Engineer: A methionine on a helix lies within the site of interest on our target, a VOC domain-containing protein from Burkholderiaceae. The binder is a 90-residue minibinder.

The target sequence is: MAKFQPDGWHTVTPRIVVRDPENLITFIKMVFQAQGEFRHGLPAEIMIGDSVVMVSGGDGLRDPMPAFLYVYVEDTDSTYQRAIAANAISLEVPADLPYGDRRAMVRDPWGNTWQIATHLRDFSAAGIQSKLAKDV

The starting binder, our first parent sequence, is: MTEFTIIEDPVDPGGIQLVKLEDEDGDEWNLLLDPKEGKAYLFKKLKANEKPPPVAVDVSEDQLADVVNSGGDPEAFEEIIELVAEKLAE

Analyst: That methionine is the target's M30. Every structure and binding change here is computed by a model, not measured.

Engineer: In a binder loop, L46 rests against the target's N87 and P109, with a backbone hydrogen bond to N87. Is L46M predicted to improve on the parent sequence?

Analyst: No, they are roughly equal, so leucine stays. Methionine keeps the backbone bond but loses the packing, which suggests that this packing contributes little.

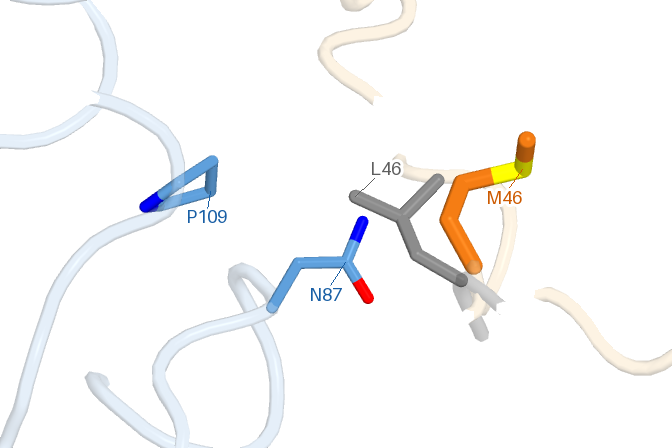
L46M is shown with the old side chain in gray, the new one in orange, and target residues N87 and P109 in blue. Only one of the repeated predictions is pictured each time, with dashes for its possible hydrogen bonds; a bond that most other predictions lack is treated as absent in the text.

Engineer: The binder's K51, also in a loop, has no steady contact with the target. Would the K51D mutant be preferred?

Analyst: No, neither is predicted to bind better, and lysine stays. Aspartate forms a salt bridge with the target's R19 but also approaches its D20, so attraction and repulsion may cancel.

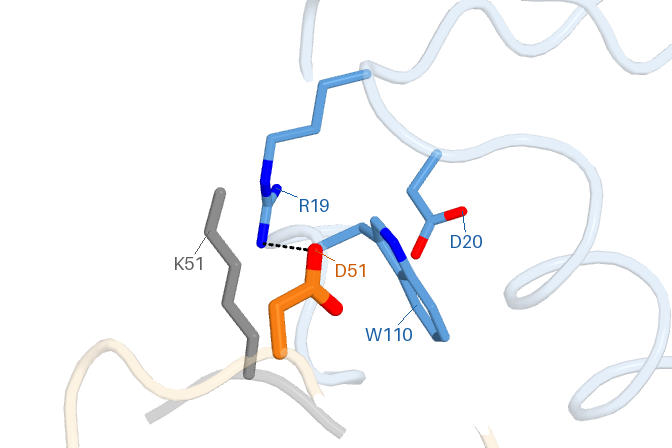
K51D is shown with target residues R19, D20 and W110.

Engineer: On the binder's third strand, N30 sits against the target's A85 and hydrogen-bonds to its backbone. Is N30L worth making?

Analyst: Probably not; binding is predicted to fall sharply, so N30 stays. The mutant cannot be placed on the target with confidence, leaving no contacts to interpret. One plausible cause is that a leucine side chain cannot form the hydrogen bond.

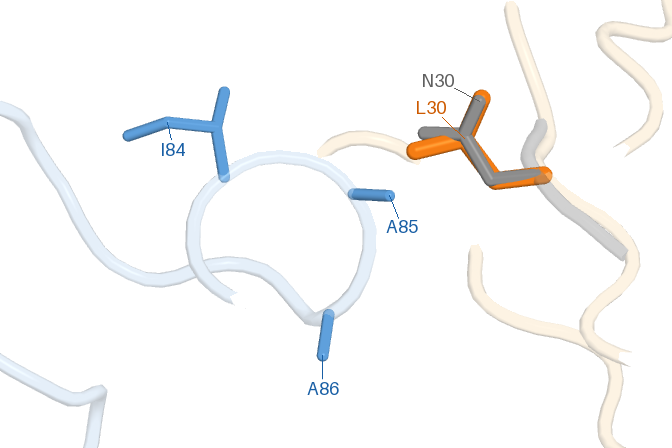
N30L is laid onto the earlier design's pose, with target residues I84, A85 and A86.

Engineer: The binder's loop residue E37 forms a salt bridge with the target's K29 and lies near the target's own E37. Should I expect E37Q to boost binding?

Analyst: Yes, a boost is predicted, and E37Q enters the parent sequence. Glutamine hydrogen-bonds to the target backbone at K29 and A34. The salt bridge goes, as do some contacts from the binder's G14, I16 and L18. Removing the like-charge repulsion while adding hydrogen bonds probably outweighs those losses.

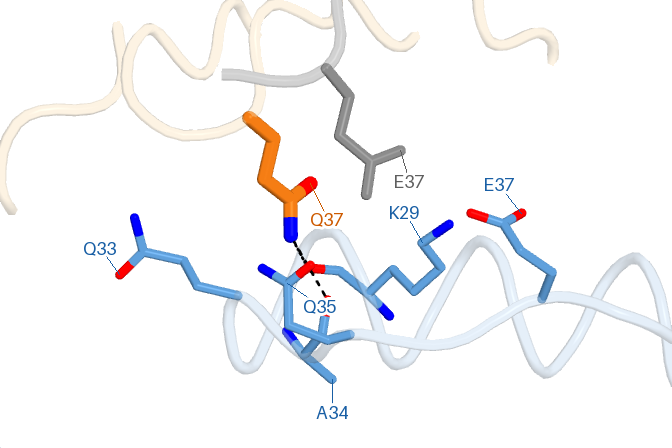
E37Q is shown with target residues K29, Q33, A34, Q35 and E37.

Engineer: On the binder's first strand, P13 touches the target's S78, Q81 and R82, with a backbone hydrogen bond to R82. Is P13L predicted to be an improvement?

Analyst: Yes, a large one, and it is carried forward. Leucine keeps those interactions except the one with S78, so the contacts alone don't explain the gain. Proline restricts the backbone and lacks an amide hydrogen, so leucine may suit the strand better.

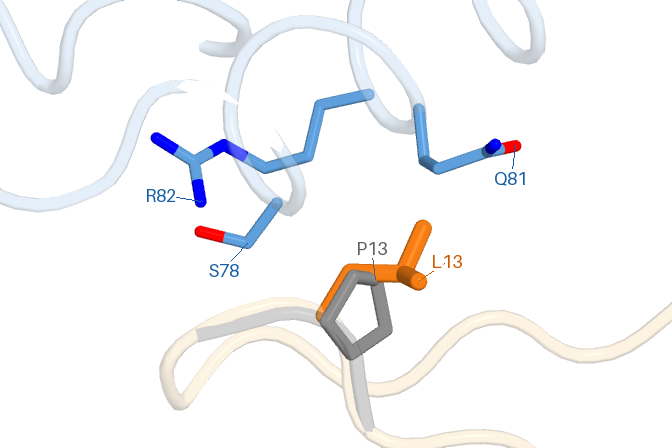
P13L is shown with target residues S78, Q81 and R82.

Engineer: K39, on the binder's fourth strand, only grazes the target's K29. Would K39R be preferred over the parent sequence?

Analyst: No, neither has a predicted advantage, so lysine stays. Arginine places its positive charge near K29, apparently offering the target nothing useful.

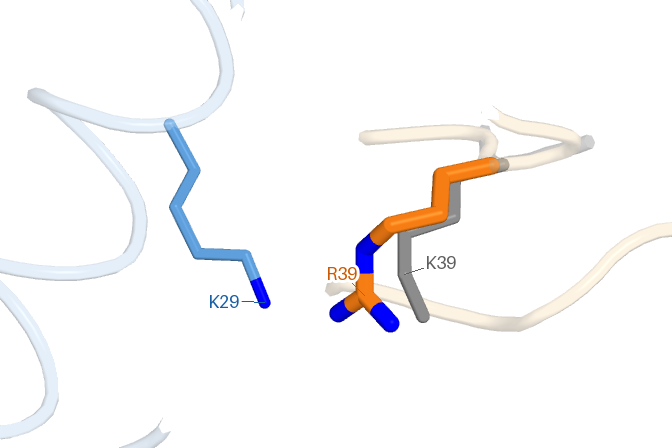
K39R is shown with target residue K29.

Engineer: The binder's loop residue P54 lies against N23 and T26 on a target helix. Is P54M worthwhile?

Analyst: Probably not; a large drop in binding is predicted, and proline stays. Methionine keeps both contacts and even reaches the target's W110, so lost contacts are not the explanation. Proline's rigidity may hold this loop in a useful shape.

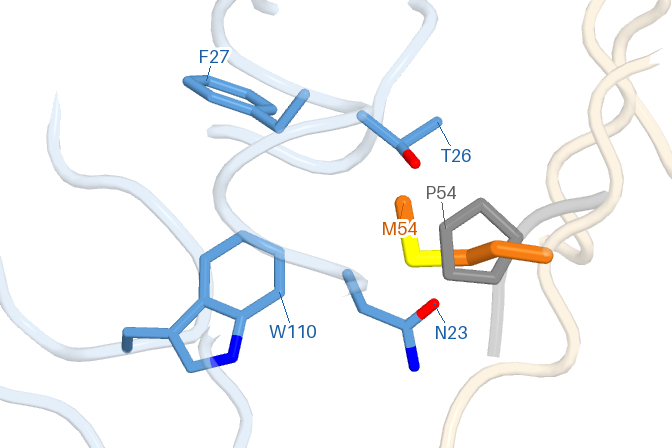
P54M is shown with target residues N23, T26, F27 and W110.

Engineer: Back at the binder's N30, which touches the target's A85 and bonds to its backbone, should I expect a boost from N30Y?

Analyst: No, expect a decline; the parent sequence stands. Tyrosine still packs against A85, but the hydrogen bond is gone. Its hydroxyl probably sits too far out to replace asparagine's amide.

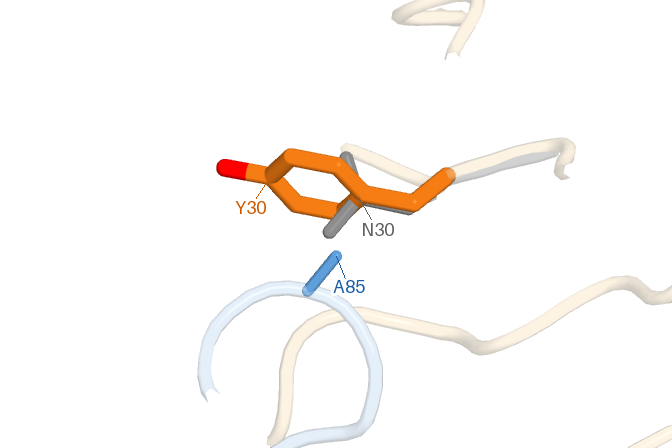
N30Y is shown with target residue A85.

Engineer: Is the smaller substitution N30V, at that same contact with the target's A85, predicted to be an improvement?

Analyst: No, it is a large step backward and is not kept. Valine hardly reaches A85 and makes no hydrogen bond there. The binder's K45 gains a bond to the backbone of target I84, but binder L18 loses target A85, and binder Q37 loses the bond it makes in the current parent to the backbone of target Q33. This suggests a wider shift of the interface.

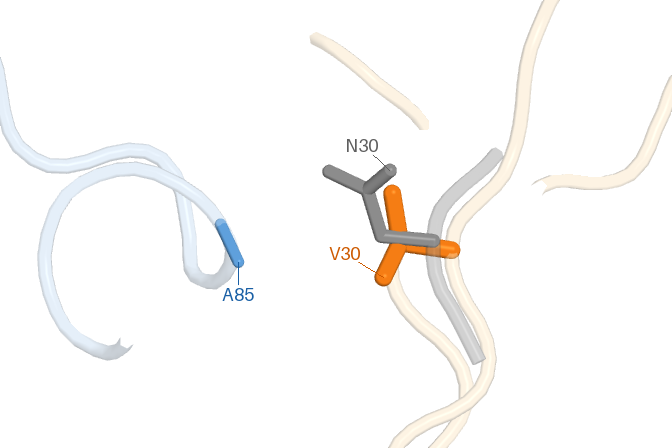
N30V is shown with target residue A85.

Engineer: The binder's loop residue P53 just brushes the target's N23. Would the P53K mutant be preferred?

Analyst: Yes, it is predicted to bind better and becomes the parent sequence. Lysine itself still only brushes N23. However, binder F43 now meets target F27, and binder P52 settles against target P109 and W110. The benefit is probably indirect, with the loop freed to seat other residues better.

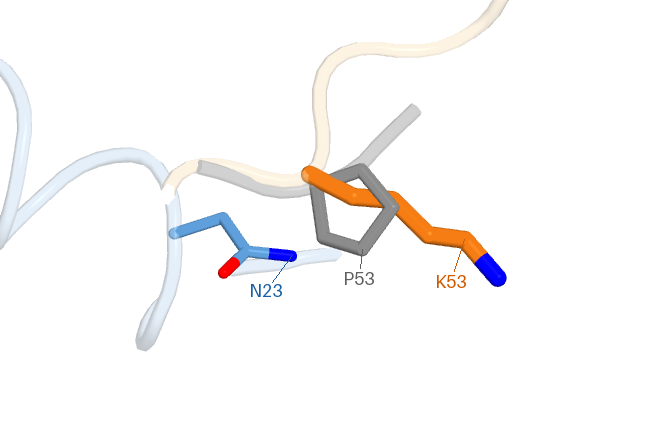
P53K is shown with target residue N23.

Engineer: With the binder's P52 now against the target's P109 and W110, is P52S worth it?

Analyst: Not for binding; no change is expected, and proline stays. Serine touches the same residues, so the ring seems dispensable here.

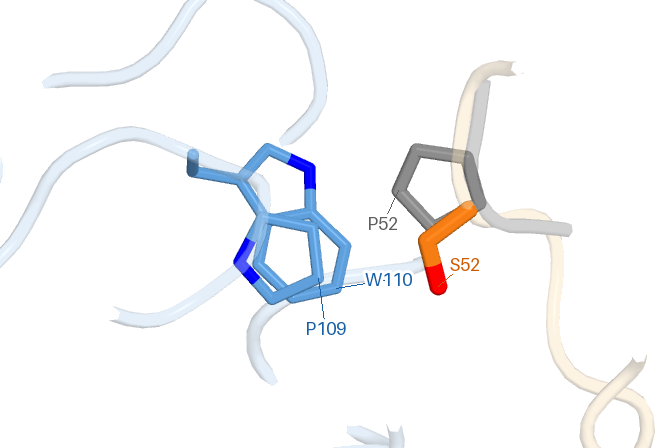
P52S is shown with target residues P109 and W110.

Engineer: In this parent sequence, binder N30 still touches target A85 and bonds to its backbone. Should I expect N30L to boost binding in this background?

Analyst: No, expect a steep decline, so asparagine stays. Leucine contacts A85 without the hydrogen bond, and the binder's L18 loses its own contact with A85. New contacts from binder Q37 to target Q33 and from binder P52 to target N23 do not compensate. Hydrophobic packing seems unable to replace that bond.

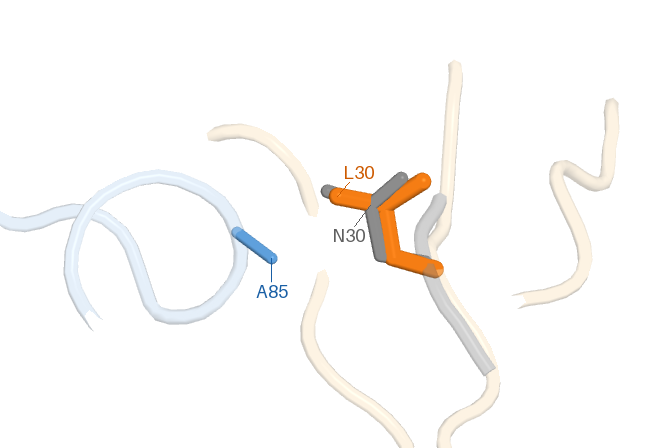
N30L is shown with target residue A85.

Engineer: The binder's K39 now sits near the like charge of the target's K29. Is K39V predicted to be an improvement?

Analyst: No, it is roughly equal and is not adopted. Valine makes no steady target contact. Since removing the charge changes so little, any repulsion is probably weak.

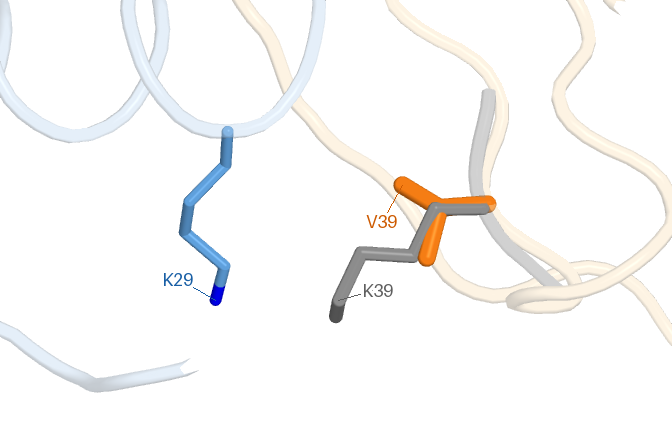
K39V is shown with target residue K29.

Engineer: L32, on the binder's third strand, packs against the target's M30 and A85. Would L32W be preferred?

Analyst: No, the parent sequence is predicted to bind far better and is retained. Tryptophan keeps both contacts and adds the target's R82. The contacts don't reveal the problem, but its bulky ring may crowd a space that fits leucine.

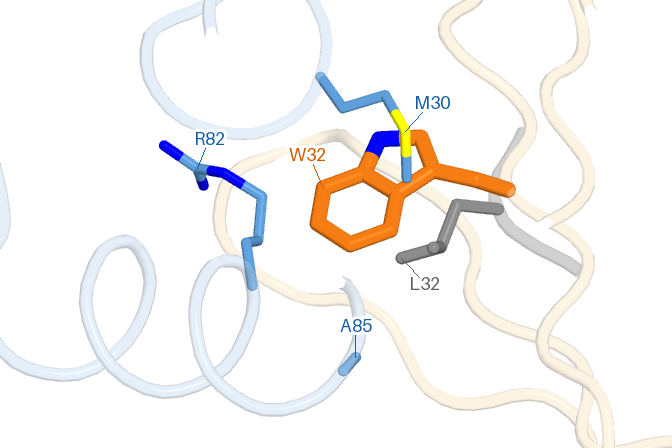
L32W is shown with target residues M30, R82 and A85.

Engineer: On the binder's fourth strand, F43 lies against the target's F27, M30 and A86. Is F43Y worth making?

Analyst: Probably not; binding is predicted to fall, so F43 stays. Tyrosine keeps M30 and A86 but loses F27, and binder Q37 loses its bond to the backbone of target Q33. The added hydroxyl may be poorly accommodated in this nonpolar patch.

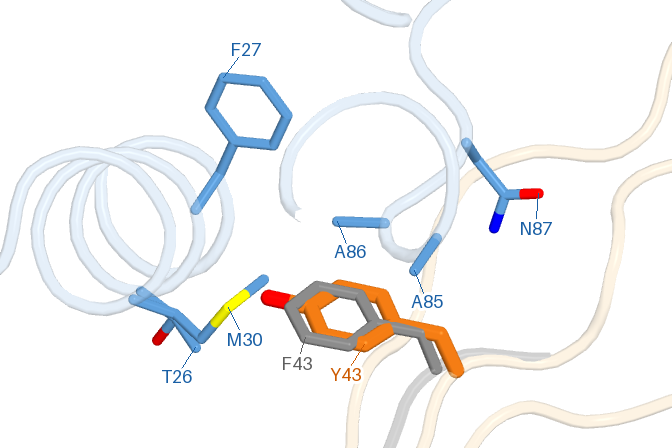
F43Y is shown with target residues T26, F27, M30, A85, A86 and N87.

Engineer: Should I expect a boost from F43L, facing that same target patch of F27, M30 and A86?

Analyst: No, expect a decline, and phenylalanine stays. Leucine also keeps M30 and A86 and loses F27, though binder P52 gains a backbone bond to target N23. Both substitutions give up F27, suggesting that phenylalanine has the reach and the nonpolar edge this patch suits.

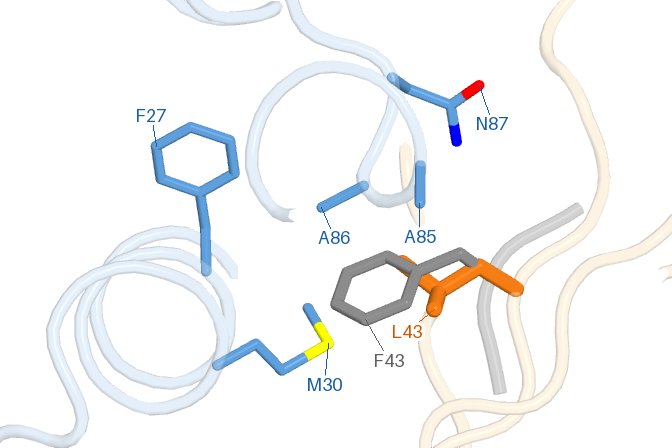
F43L is shown with target residues F27, M30, A85, A86 and N87.

Engineer: Which design ranks best overall?

Analyst: The P13L/E37Q/P53K mutant, which is predicted to bind far better than the start and has a confidently modelled interface.

Its sequence is: MTEFTIIEDPVDLGGIQLVKLEDEDGDEWNLLLDPKQGKAYLFKKLKANEKPKPVAVDVSEDQLADVVNSGGDPEAFEEIIELVAEKLAE

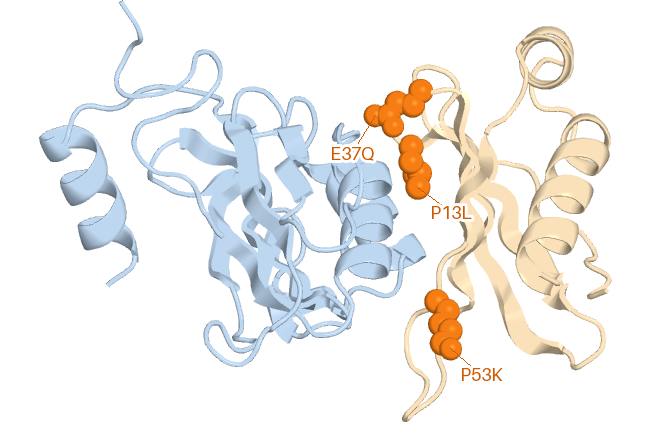
The whole final complex is shown with the target in pale blue, the binder in pale orange, and the P13L/E37Q/P53K side chains as orange spheres.

Engineer: What does this target want from a binder?

Analyst: The predictions favor strands carrying well-fitted side chains against the target's helices around M30 and A85. On the binder, that means asparagine at 30 to bond to the backbone of target A85, leucine at 32 against target M30 and A85, and phenylalanine at 43 to reach target F27. The binder's I16, L18 and Y41 add packing and its K44 bonds to target N87, though no mutant tests them.

Around that core, they favor leucine over proline at binder position 13, neutral glutamine over glutamate at 37, and lysine at 53 beside a retained proline at 54. Binder positions 39, 46, 51 and 52 tolerate the substitutions tried. They argue against trading the hydrogen bond at 30 for packing, putting tryptophan at 32, using tyrosine or leucine at 43, or placing methionine at 54. Touching more of this target does not by itself improve predicted binding.